User: Here is an antibody Fv designed against a thioredoxin from Eubacteriales.

Target: MIEEIKNSEEFENEIKSNAIVFADFYATWCMPCKMMSGIIDEIAKEHQEVKFIKIDVDQNTELAIKYNVMSIPTMIIFKNGNTSKTFIGVTDKSEIIAEF

Starting design: VH: QVQLVQSGAEVRKPGASVTVSCKTSGYNFGYGDDVWVRQAPGQGLEWMGVIFPGSGLTYFAQKFKGRVTLTRDTSTSTVFMELSSLRSDDTAIYYCARQPLGLGAPRERRLKFFWGQGTLVTVSS VL: DIVMTQSPLSLPVTPGEAASISCRSSQSLEDEYGTNTLDWYLQKPGQSPQLLIYLNSKLFTGVPHRFSGSGSGTEFTLKISRVEAEDVGVYYCMQYDPTITFGQGTKVEIK

Co-folded model of the target and the binder:
């Protein structure tokens, strides 16, 4: 199960505490987000070196704004606290893994 | 403001192929998804597949795998659905629909699908 | 693909009557976070489908409160507490976990 982020403090702690963080910005009513969630679950089982987190944009509007999330799903890889790569929309597993 | 305009009605013989286009305006073409649903005369809604216009990735209902192809042209904001090896029971109205998913839009607009007007495809010998 | 089975398929009603439509999925629609990924749509004659209920029980904006959704897992119900003439049409349940499947539809009509 991918950890749900409840607020900005939790989010910032995760990106500072982990070498590689994969953040999934989603909403519960979003069909493509559900499809992407299945792909992310597969990746997470294979890549324990990456911290996987998810952010509900309806509950975390300020985070979505801060990271310029303009549509969902949007996934962001952080490396050592810095944005490394952003994926907009449903994205292939191999493209994501290539950016770890 | 969001509009999906589909190509006109088609008549085909069994064994042929058909392509239906779906032109989108009123929001960012690369956001969200483009789903295809058909409805045979007097029958229910049947999902065929989805293309994510941003990435071009596609997924299909098991029934249609191997017969349906979804493609996009980003320069014209258009998605194309091709159905091959047509049979008489493929006679239906074919709809494209999109959930915009852009976060600049009001929540109500993001929650629902916007539907094209439908394209009647008739397959008869 | 997940199979969605609706009953009844035809539901003639008198205005003011309650109506109930059931939808059963071939596997649980409840995800690991407790979310049931099931929506209800109404297709009025000559129109495209319109959203009534999303995520099983949440009323879409502008939908009258006489509509309600309930259930979990594999069993879901749409209820109309007092049917009005404007409610005629075909009702569909739809799941998206993660592909889309519609139920067969339930035709609600005035008798």
């Amino acid at each position: 199960m991918i950890e749900e982020i409840k607020n900005s403090e939790e989010f910032e702690n995760e990106i500072k505490s982990n070498a590689i963080v994969f953040a999934d910005f989603y909403a519960t009513w979003c069909m493509p987000c559900k499809m992407m969630s299945g792909i992310i679950d597969e990746i997470a089982k294979e890549h324990q070196e990456v911290k996987f987190i998810k952010i509900d944009v309806d509950q975390n509007t300020e985070l979505a704004i801060k990271y310029n999330v303009m549509s969902i799903p949007t996934m962001i890889i952080f490396k050592n606290g810095n944005t490394s790569k952003t994926f907009i929309g449903v994205t292939d597993k191999s493209e994501i893994i290539a950016e770890f | 403001q969001v509009q999906l305009v589909q190509s006109g009605a088609e008549v085909r013989k069994p064994g042929a192929s058909v392509t239906v286009s779906c032109k989108t305006s009123g929001y960012n073409f690369g956001y969200g998804d483009d789903v295809w649903v058909r409805q045979a005369p007097g029958q229910g809604l049947e999902w065929m597949g989805v293309i994510f216009p941003g990435s071009g990735l596609t997924y299909f209902a098991q029934k249609f795998k191997g017969r349906v192809t979804l493609t996009r042209d980003t320069s014209t904001s258009t998605v194309f659905m091709e159905l091959s090896s047509l049979r008489s029971d493929d006679t239906a109205i074919y709809y494209c629909a999109r959930q915009p998913l852009g976060l600049g839009a009001p929540r109500e607009r993001r929650l629902k699908f916007f539907w094209g007007q439908g394209t009647l495809v008739t397959v008869s010998s | 693909d997940i199979v969605m089975t609706q009953s009844p398929l035809s539901l003639p009603v008198t205005p003011g009557e309650a109506a109930s439509i059931s939808c059963r999925s071939s596997q649980s629609l409840e995800d690991e976070y407790g979310t049931n990924t099931l929506d209800w749509y109404l297709q009025k004659p000559g129109q495209s489908p319109q959203l009534l209920i999303y995520l099983n029980s949440k009323l879409f904006t502008g939908v009258p409160h006489r509509f309600s959704g309930s259930g979990s897992g594999t069993e879901f119900t749409l209820k109309i507490s007092r049917v009005e003439a404007e409610d005629v049409g075909v009702y569909y349940c739809m799941q998206y976990d993660p592909t889309i499947t519609f139920g067969q539809g339930t035709k609600v009509e005035i008798k």

How does it sit?

Reply: The structures and binding outcomes here are all computed predictions, not experimental measurements. Numbering runs sequentially along each chain. Heavy Leu101 and Leu103 lie against the target's loops around Trp29 and Met70 to Ile72, while heavy Phe52, Ser55 and Leu57 cover target Val90. The light chain meets target Met31, Lys34 and Lys54.

User: The first step puts glycine in place of heavy Tyr31 and leucine in place of light Ile100. What happens?

Reply: Tyr31 rests on target Met70, Ser71 and Ile88, and Ile100 on target Met31. The modelled interaction gets much weaker. Leucine still reaches Met31, but glycine holds nothing, so the missing ring is the likelier cause.

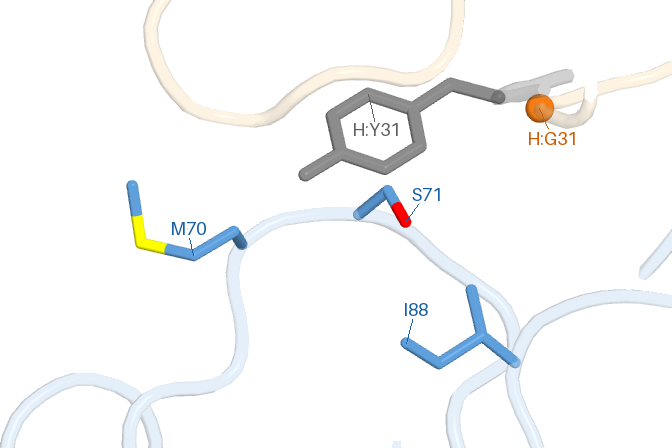
Glycine in place of heavy Tyr31 near target Met70, Ser71 and Ile88, with the old side chain gray, the new residue orange and the target blue. Each close-up shows one of several predicted models, with close polar atoms joined by dashes; the discussion ignores those that don't recur across predictions.

User: What about valine in place of heavy Leu57, with aspartate in place of light Tyr33?

Reply: Leu57 covers target Val90, Thr91 and Asp92. Tyr33 touches target Met1 and Lys54 and hydrogen-bonds to the Ile2 backbone. The calculation disfavors the pair. Valine only grazes its patch, and aspartate lands near target Glu4, where like charges may repel.

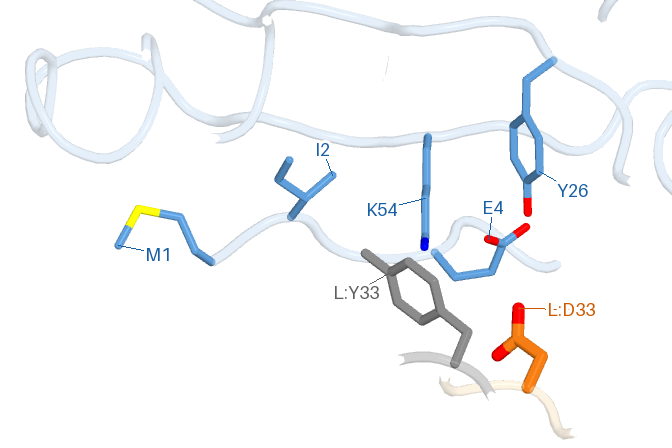
Aspartate in place of light Tyr33, with target Met1, Ile2, Glu4 and Lys54.

User: Methionine in place of heavy Ser55, and histidine in place of heavy Gly102?

Reply: Ser55 hydrogen-bonds to the target's Val90 backbone, while Gly102 skims target Met70 and Ser71. The modelled interaction weakens. Methionine reaches target Thr91 and Glu95 but lacks the hydroxyl for that bond, and histidine hardly meets Met70. Either could be responsible.

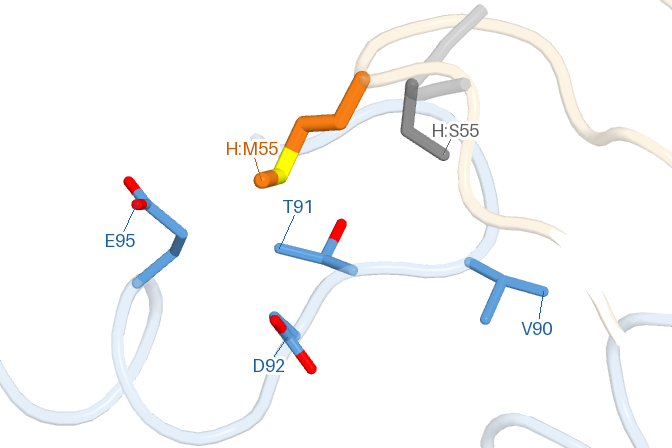
Methionine in place of heavy Ser55, with target Val90, Thr91 and Glu95.

User: Isoleucine in place of heavy Leu103, and valine in place of light Tyr96?

Reply: Leu103 nestles against target Val57 and Val69 through Ile72, with a backbone hydrogen bond to Met70. Tyr96 lies on target Met31 and Lys34. This step is strongly disfavored by the calculation. No reliable placement emerges, so there are no new contacts to interpret.

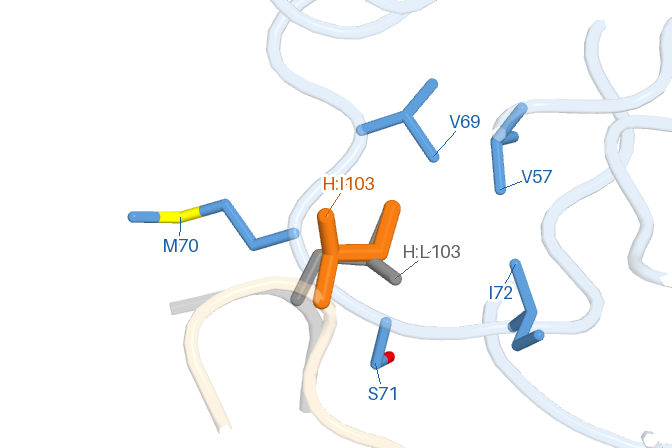
Isoleucine in place of heavy Leu103, with target Val57 and Val69 through Ile72.

User: Phenylalanine in place of heavy Asp33, and tryptophan in place of light Asp97?

Reply: The aspartates touch target Pro32 and Lys34, respectively. The modelled interaction gets weaker. Both rings keep those partners, and phenylalanine adds target Met31, but heavy Leu101 loses target Cys30 and light Pro98 loses target Met35. The bulk may displace neighboring loops.

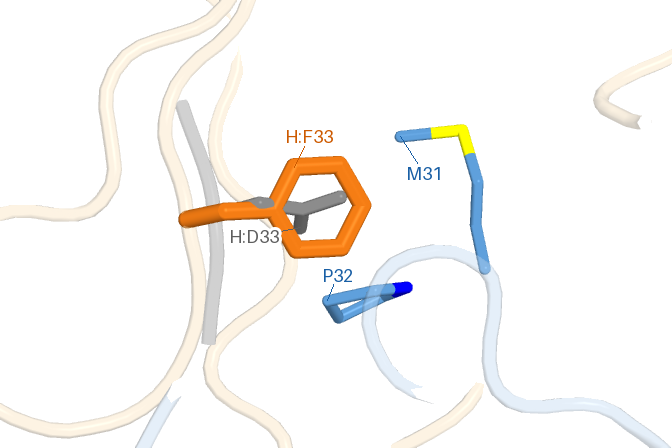
Phenylalanine in place of heavy Asp33, with target Met31 and Pro32.

User: Aspartate in place of heavy Gly102, alone?

Reply: The glycine only brushes target Met70 and Ser71. This mutation is favored by the calculation and joins the baseline. Aspartate itself scarcely touches Met70, while heavy Leu101's backbone hydrogen bond moves from target Ile72 to Ser71. That shift also accompanies the disfavored previous step, so the contacts leave the gain unexplained.

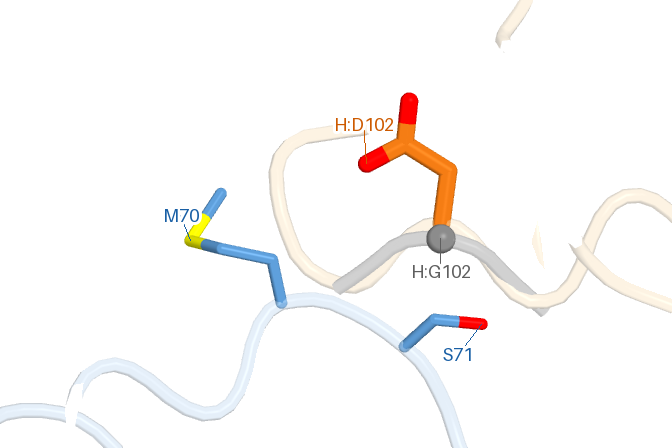
Aspartate in place of heavy Gly102, with target Met70 and Ser71.

User: Asparagine in place of light Glu32?

Reply: In the current baseline, Glu32 forms a salt bridge with target Lys54 but also sits near target Asp41. The modelled interaction is about unchanged, so glutamate stays. Asparagine makes no lasting contact, perhaps giving up an attraction and a repulsion that roughly cancel.

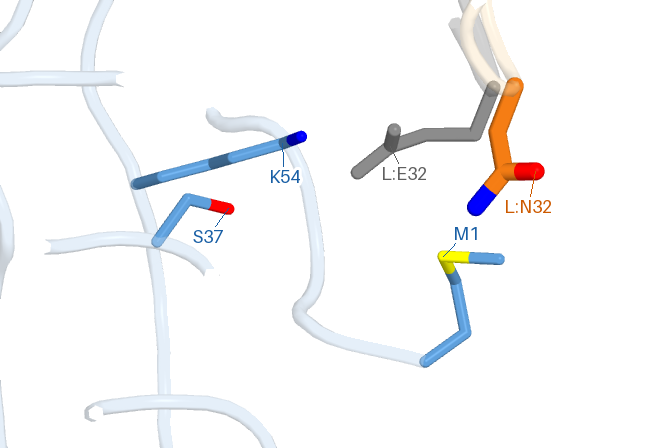
Asparagine in place of light Glu32, with target Met1, Ser37 and Lys54.

User: Isoleucine in place of heavy Tyr59, and valine in place of heavy Leu101?

Reply: Tyr59 leans on target Met35, and Leu101 spans target Trp29, Cys30, Pro32 and Ile72. The calculation disfavors this step. Isoleucine hardly reaches Met35, and valine lets go of Trp29 and Cys30. Both may be too short.

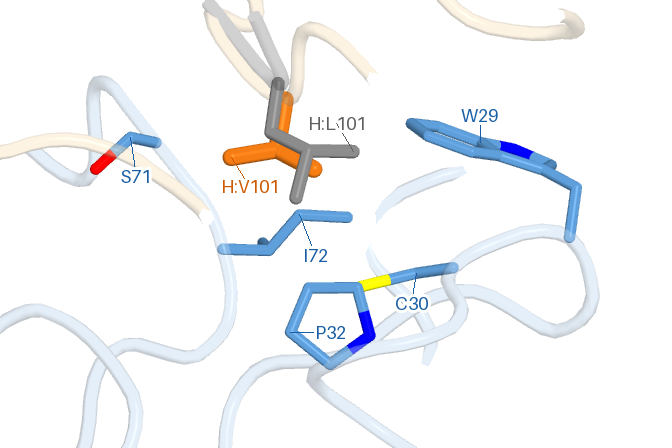
Valine in place of heavy Leu101, with target Trp29, Cys30, Pro32 and Ile72.

User: What does valine in place of heavy Leu57 do by itself?

Reply: Leucine still covers target Val90 through Asp92. The calculation has no real preference, and leucine remains. Valine keeps Val90 and Thr91, suggesting that the Asp92 contact matters little. This points to light Asp33 as the earlier pair's problem, although the baseline has since changed.

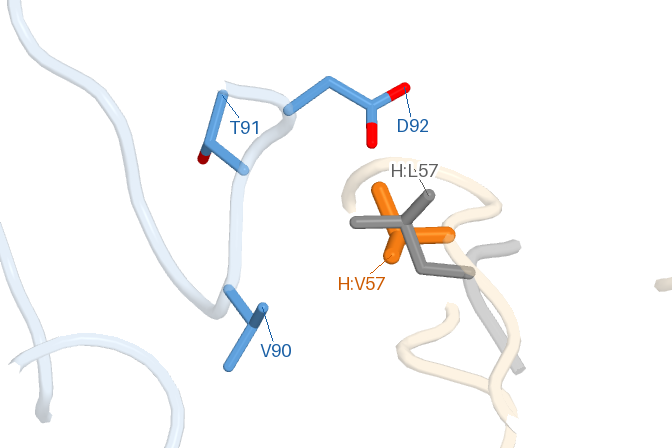
Valine in place of heavy Leu57, with target Val90, Thr91 and Asp92.

User: Glutamate in place of heavy Tyr59, and tryptophan in place of light Leu55?

Reply: Tyr59 contacts target Met35, and Leu55 contacts target Thr28 and Trp29. The modelled interaction becomes far weaker. Both replacements keep those partners, but heavy Leu101 loses target Trp29 and Cys30. Crowding by tryptophan or a charge against nonpolar Met35 could be the cause.

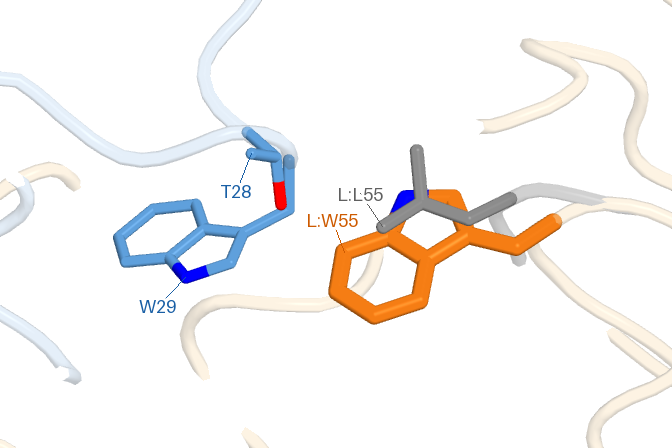
Tryptophan in place of light Leu55, with target Thr28 and Trp29.

User: Glycine in place of heavy Tyr31 again, now with methionine in place of heavy Tyr59?

Reply: Tyr31 covers target Met70, Ser71 and Ile88, and Tyr59 covers target Met35. The pair is heavily disfavored by the calculation. Methionine preserves its contact, while glycine again has none. Two large losses share this glycine, which implicates it without isolating it.

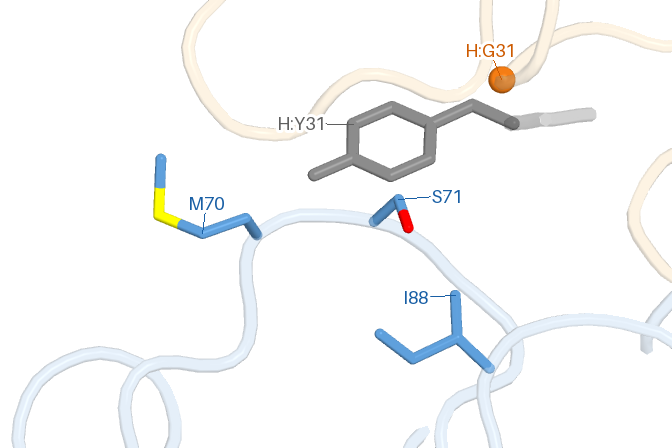
Glycine in place of heavy Tyr31, with target Met70, Ser71 and Ile88.

User: Tryptophan in place of heavy Leu103?

Reply: Leucine fits against target Val57 and Val69 through Ile72. The modelled interaction weakens. Tryptophan keeps Val57 and the backbone bond to Met70, but trades the other packing for target Thr61 and Ala64. Taken with the isoleucine step, this suggests a site suited to leucine's shape.

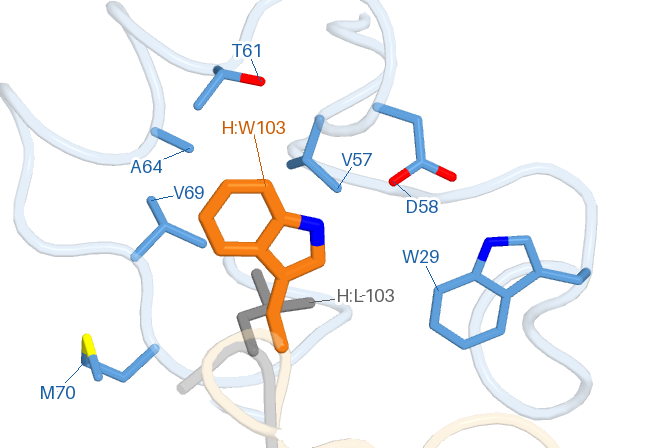
Tryptophan in place of heavy Leu103, with target Val57, Thr61, Ala64 and Met70.

User: Serine in place of heavy Gly104?

Reply: Gly104 makes only glancing contact with target Met70. The modelled interaction holds about level, and glycine is kept. Serine touches Met70 just as lightly, so its hydroxyl seems to find no partner on the target.

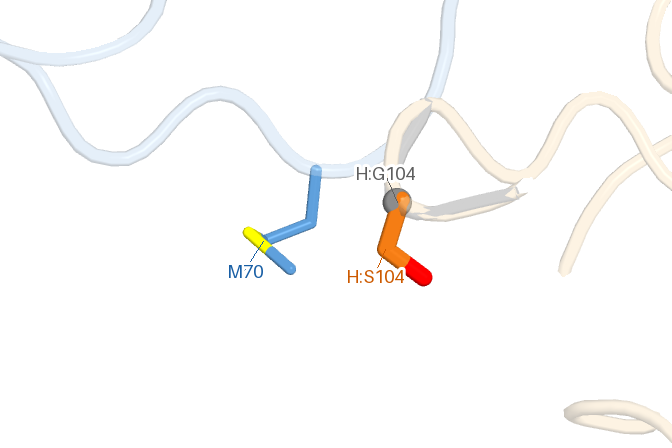
Serine in place of heavy Gly104, with target Met70.

User: Isoleucine in place of light Thr37?

Reply: Thr37 sits against target Lys34. The mutation is disfavored by the calculation. Isoleucine still touches the lysine, but light Asp31 loses its salt bridge to it, and light Glu32 approaches target Glu4. The larger nonpolar group may disturb this charged neighborhood.

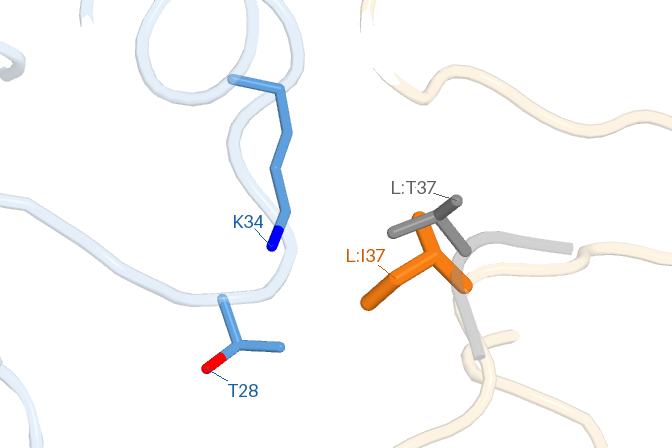
Isoleucine in place of light Thr37, with target Thr28 and Lys34.

User: Phenylalanine in place of heavy Tyr31, and glutamate in place of heavy Asp33?

Reply: Tyr31 lies across target Met70, Ser71 and Ile88, and Asp33 meets target Pro32. The calculation is essentially indifferent, so the baseline stands. All those contacts persist, suggesting that heavy position 31 uses its ring more than its hydroxyl.

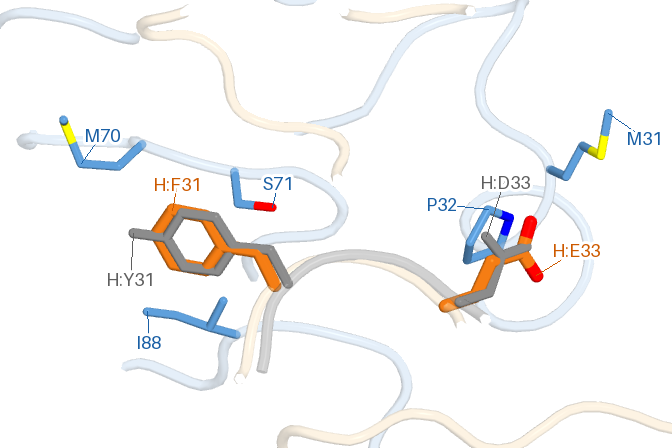
Phenylalanine in place of heavy Tyr31 and glutamate in place of heavy Asp33, with target Pro32, Met70, Ser71 and Ile88.

User: Threonine in place of heavy Ser55, and lysine in place of light Tyr33?

Reply: Ser55 bonds to the target's Val90 backbone, and Tyr33 now touches and hydrogen-bonds to target Lys54. The modelled interaction gets stronger, and both mutations enter the baseline. Threonine retains the backbone bond. Lysine forms salt bridges with target Glu4 and Asp56 and hydrogen-bonds to Tyr26. A positive charge plausibly suits this acidic patch, where aspartate met a like charge, though threonine may contribute too.

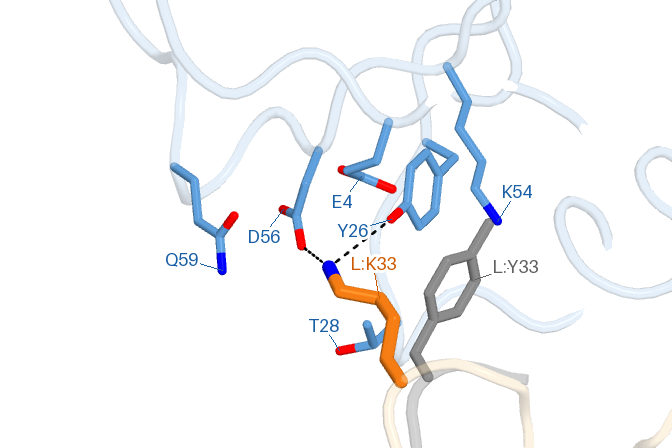
Lysine in place of light Tyr33, with target Glu4, Tyr26 and Asp56.

User: Tyrosine in place of heavy Arg107, and threonine in place of light Pro98?

Reply: Arg107 has a salt bridge to target Asp58, and Pro98 touches target Met35. The calculation favors the pair, and both carry forward. Tyrosine lies against target Trp29 and hydrogen-bonds to it, while threonine meets target Lys34. Light Lys33 also gains target Thr28 and Gln59. These contacts may outweigh the loss of Arg107's salt bridge and light Asp31's to Lys34, but neither mutation can be credited alone.

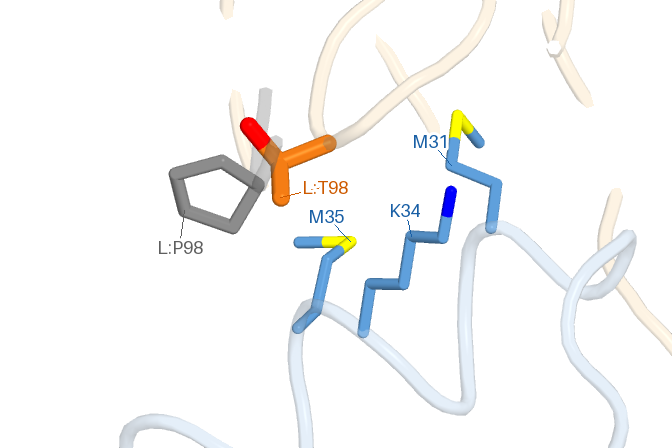
Threonine in place of light Pro98, with target Met31, Lys34 and Met35.

User: Which design comes out best?

Reply: The one with heavy Thr55, Asp102 and Tyr107 and light Lys33 and Thr98. It is predicted to bind far more strongly than the start, with a confidently modelled interface.

Its sequence: VH: QVQLVQSGAEVRKPGASVTVSCKTSGYNFGYGDDVWVRQAPGQGLEWMGVIFPGTGLTYFAQKFKGRVTLTRDTSTSTVFMELSSLRSDDTAIYYCARQPLDLGAPYERRLKFFWGQGTLVTVSS VL: DIVMTQSPLSLPVTPGEAASISCRSSQSLEDEKGTNTLDWYLQKPGQSPQLLIYLNSKLFTGVPHRFSGSGSGTEFTLKISRVEAEDVGVYYCMQYDTTITFGQGTKVEIK

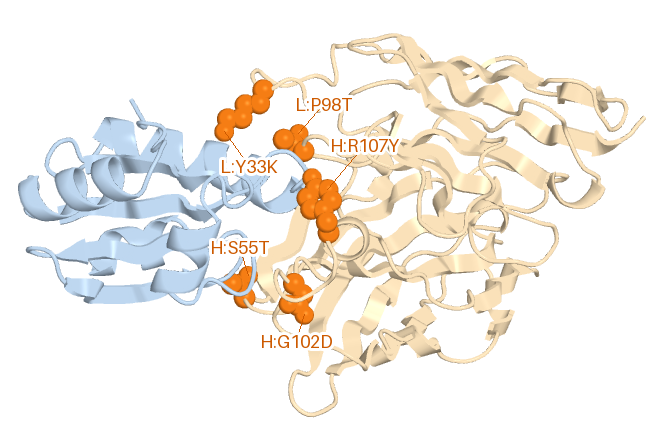
The whole final complex, with the target pale blue, the binder pale orange and side chains that differ from the start as orange spheres.

User: What does this target want from a binder?

Reply: The predictions favor a fitted nonpolar center: leucines at heavy 101 and 103 against the target's Trp29 and Met70 loops, an aromatic ring at heavy 31, and tyrosine at heavy 59 over target Met35. Around it, they favor a small hydroxyl side chain at heavy 55 for the target's Val90 backbone, aspartate at heavy 102, and lysine at light 33 facing target Glu4 and Asp56. Tyrosine at heavy 107 and threonine at light 98 are favored together.

They argue against glycine at heavy 31, reshaping either central leucine, an acid at light 33, and extra bulk at light 37 or 55, or at heavy 33 and light 97 together. Much of this rests on paired mutations, so those individual preferences remain inferences.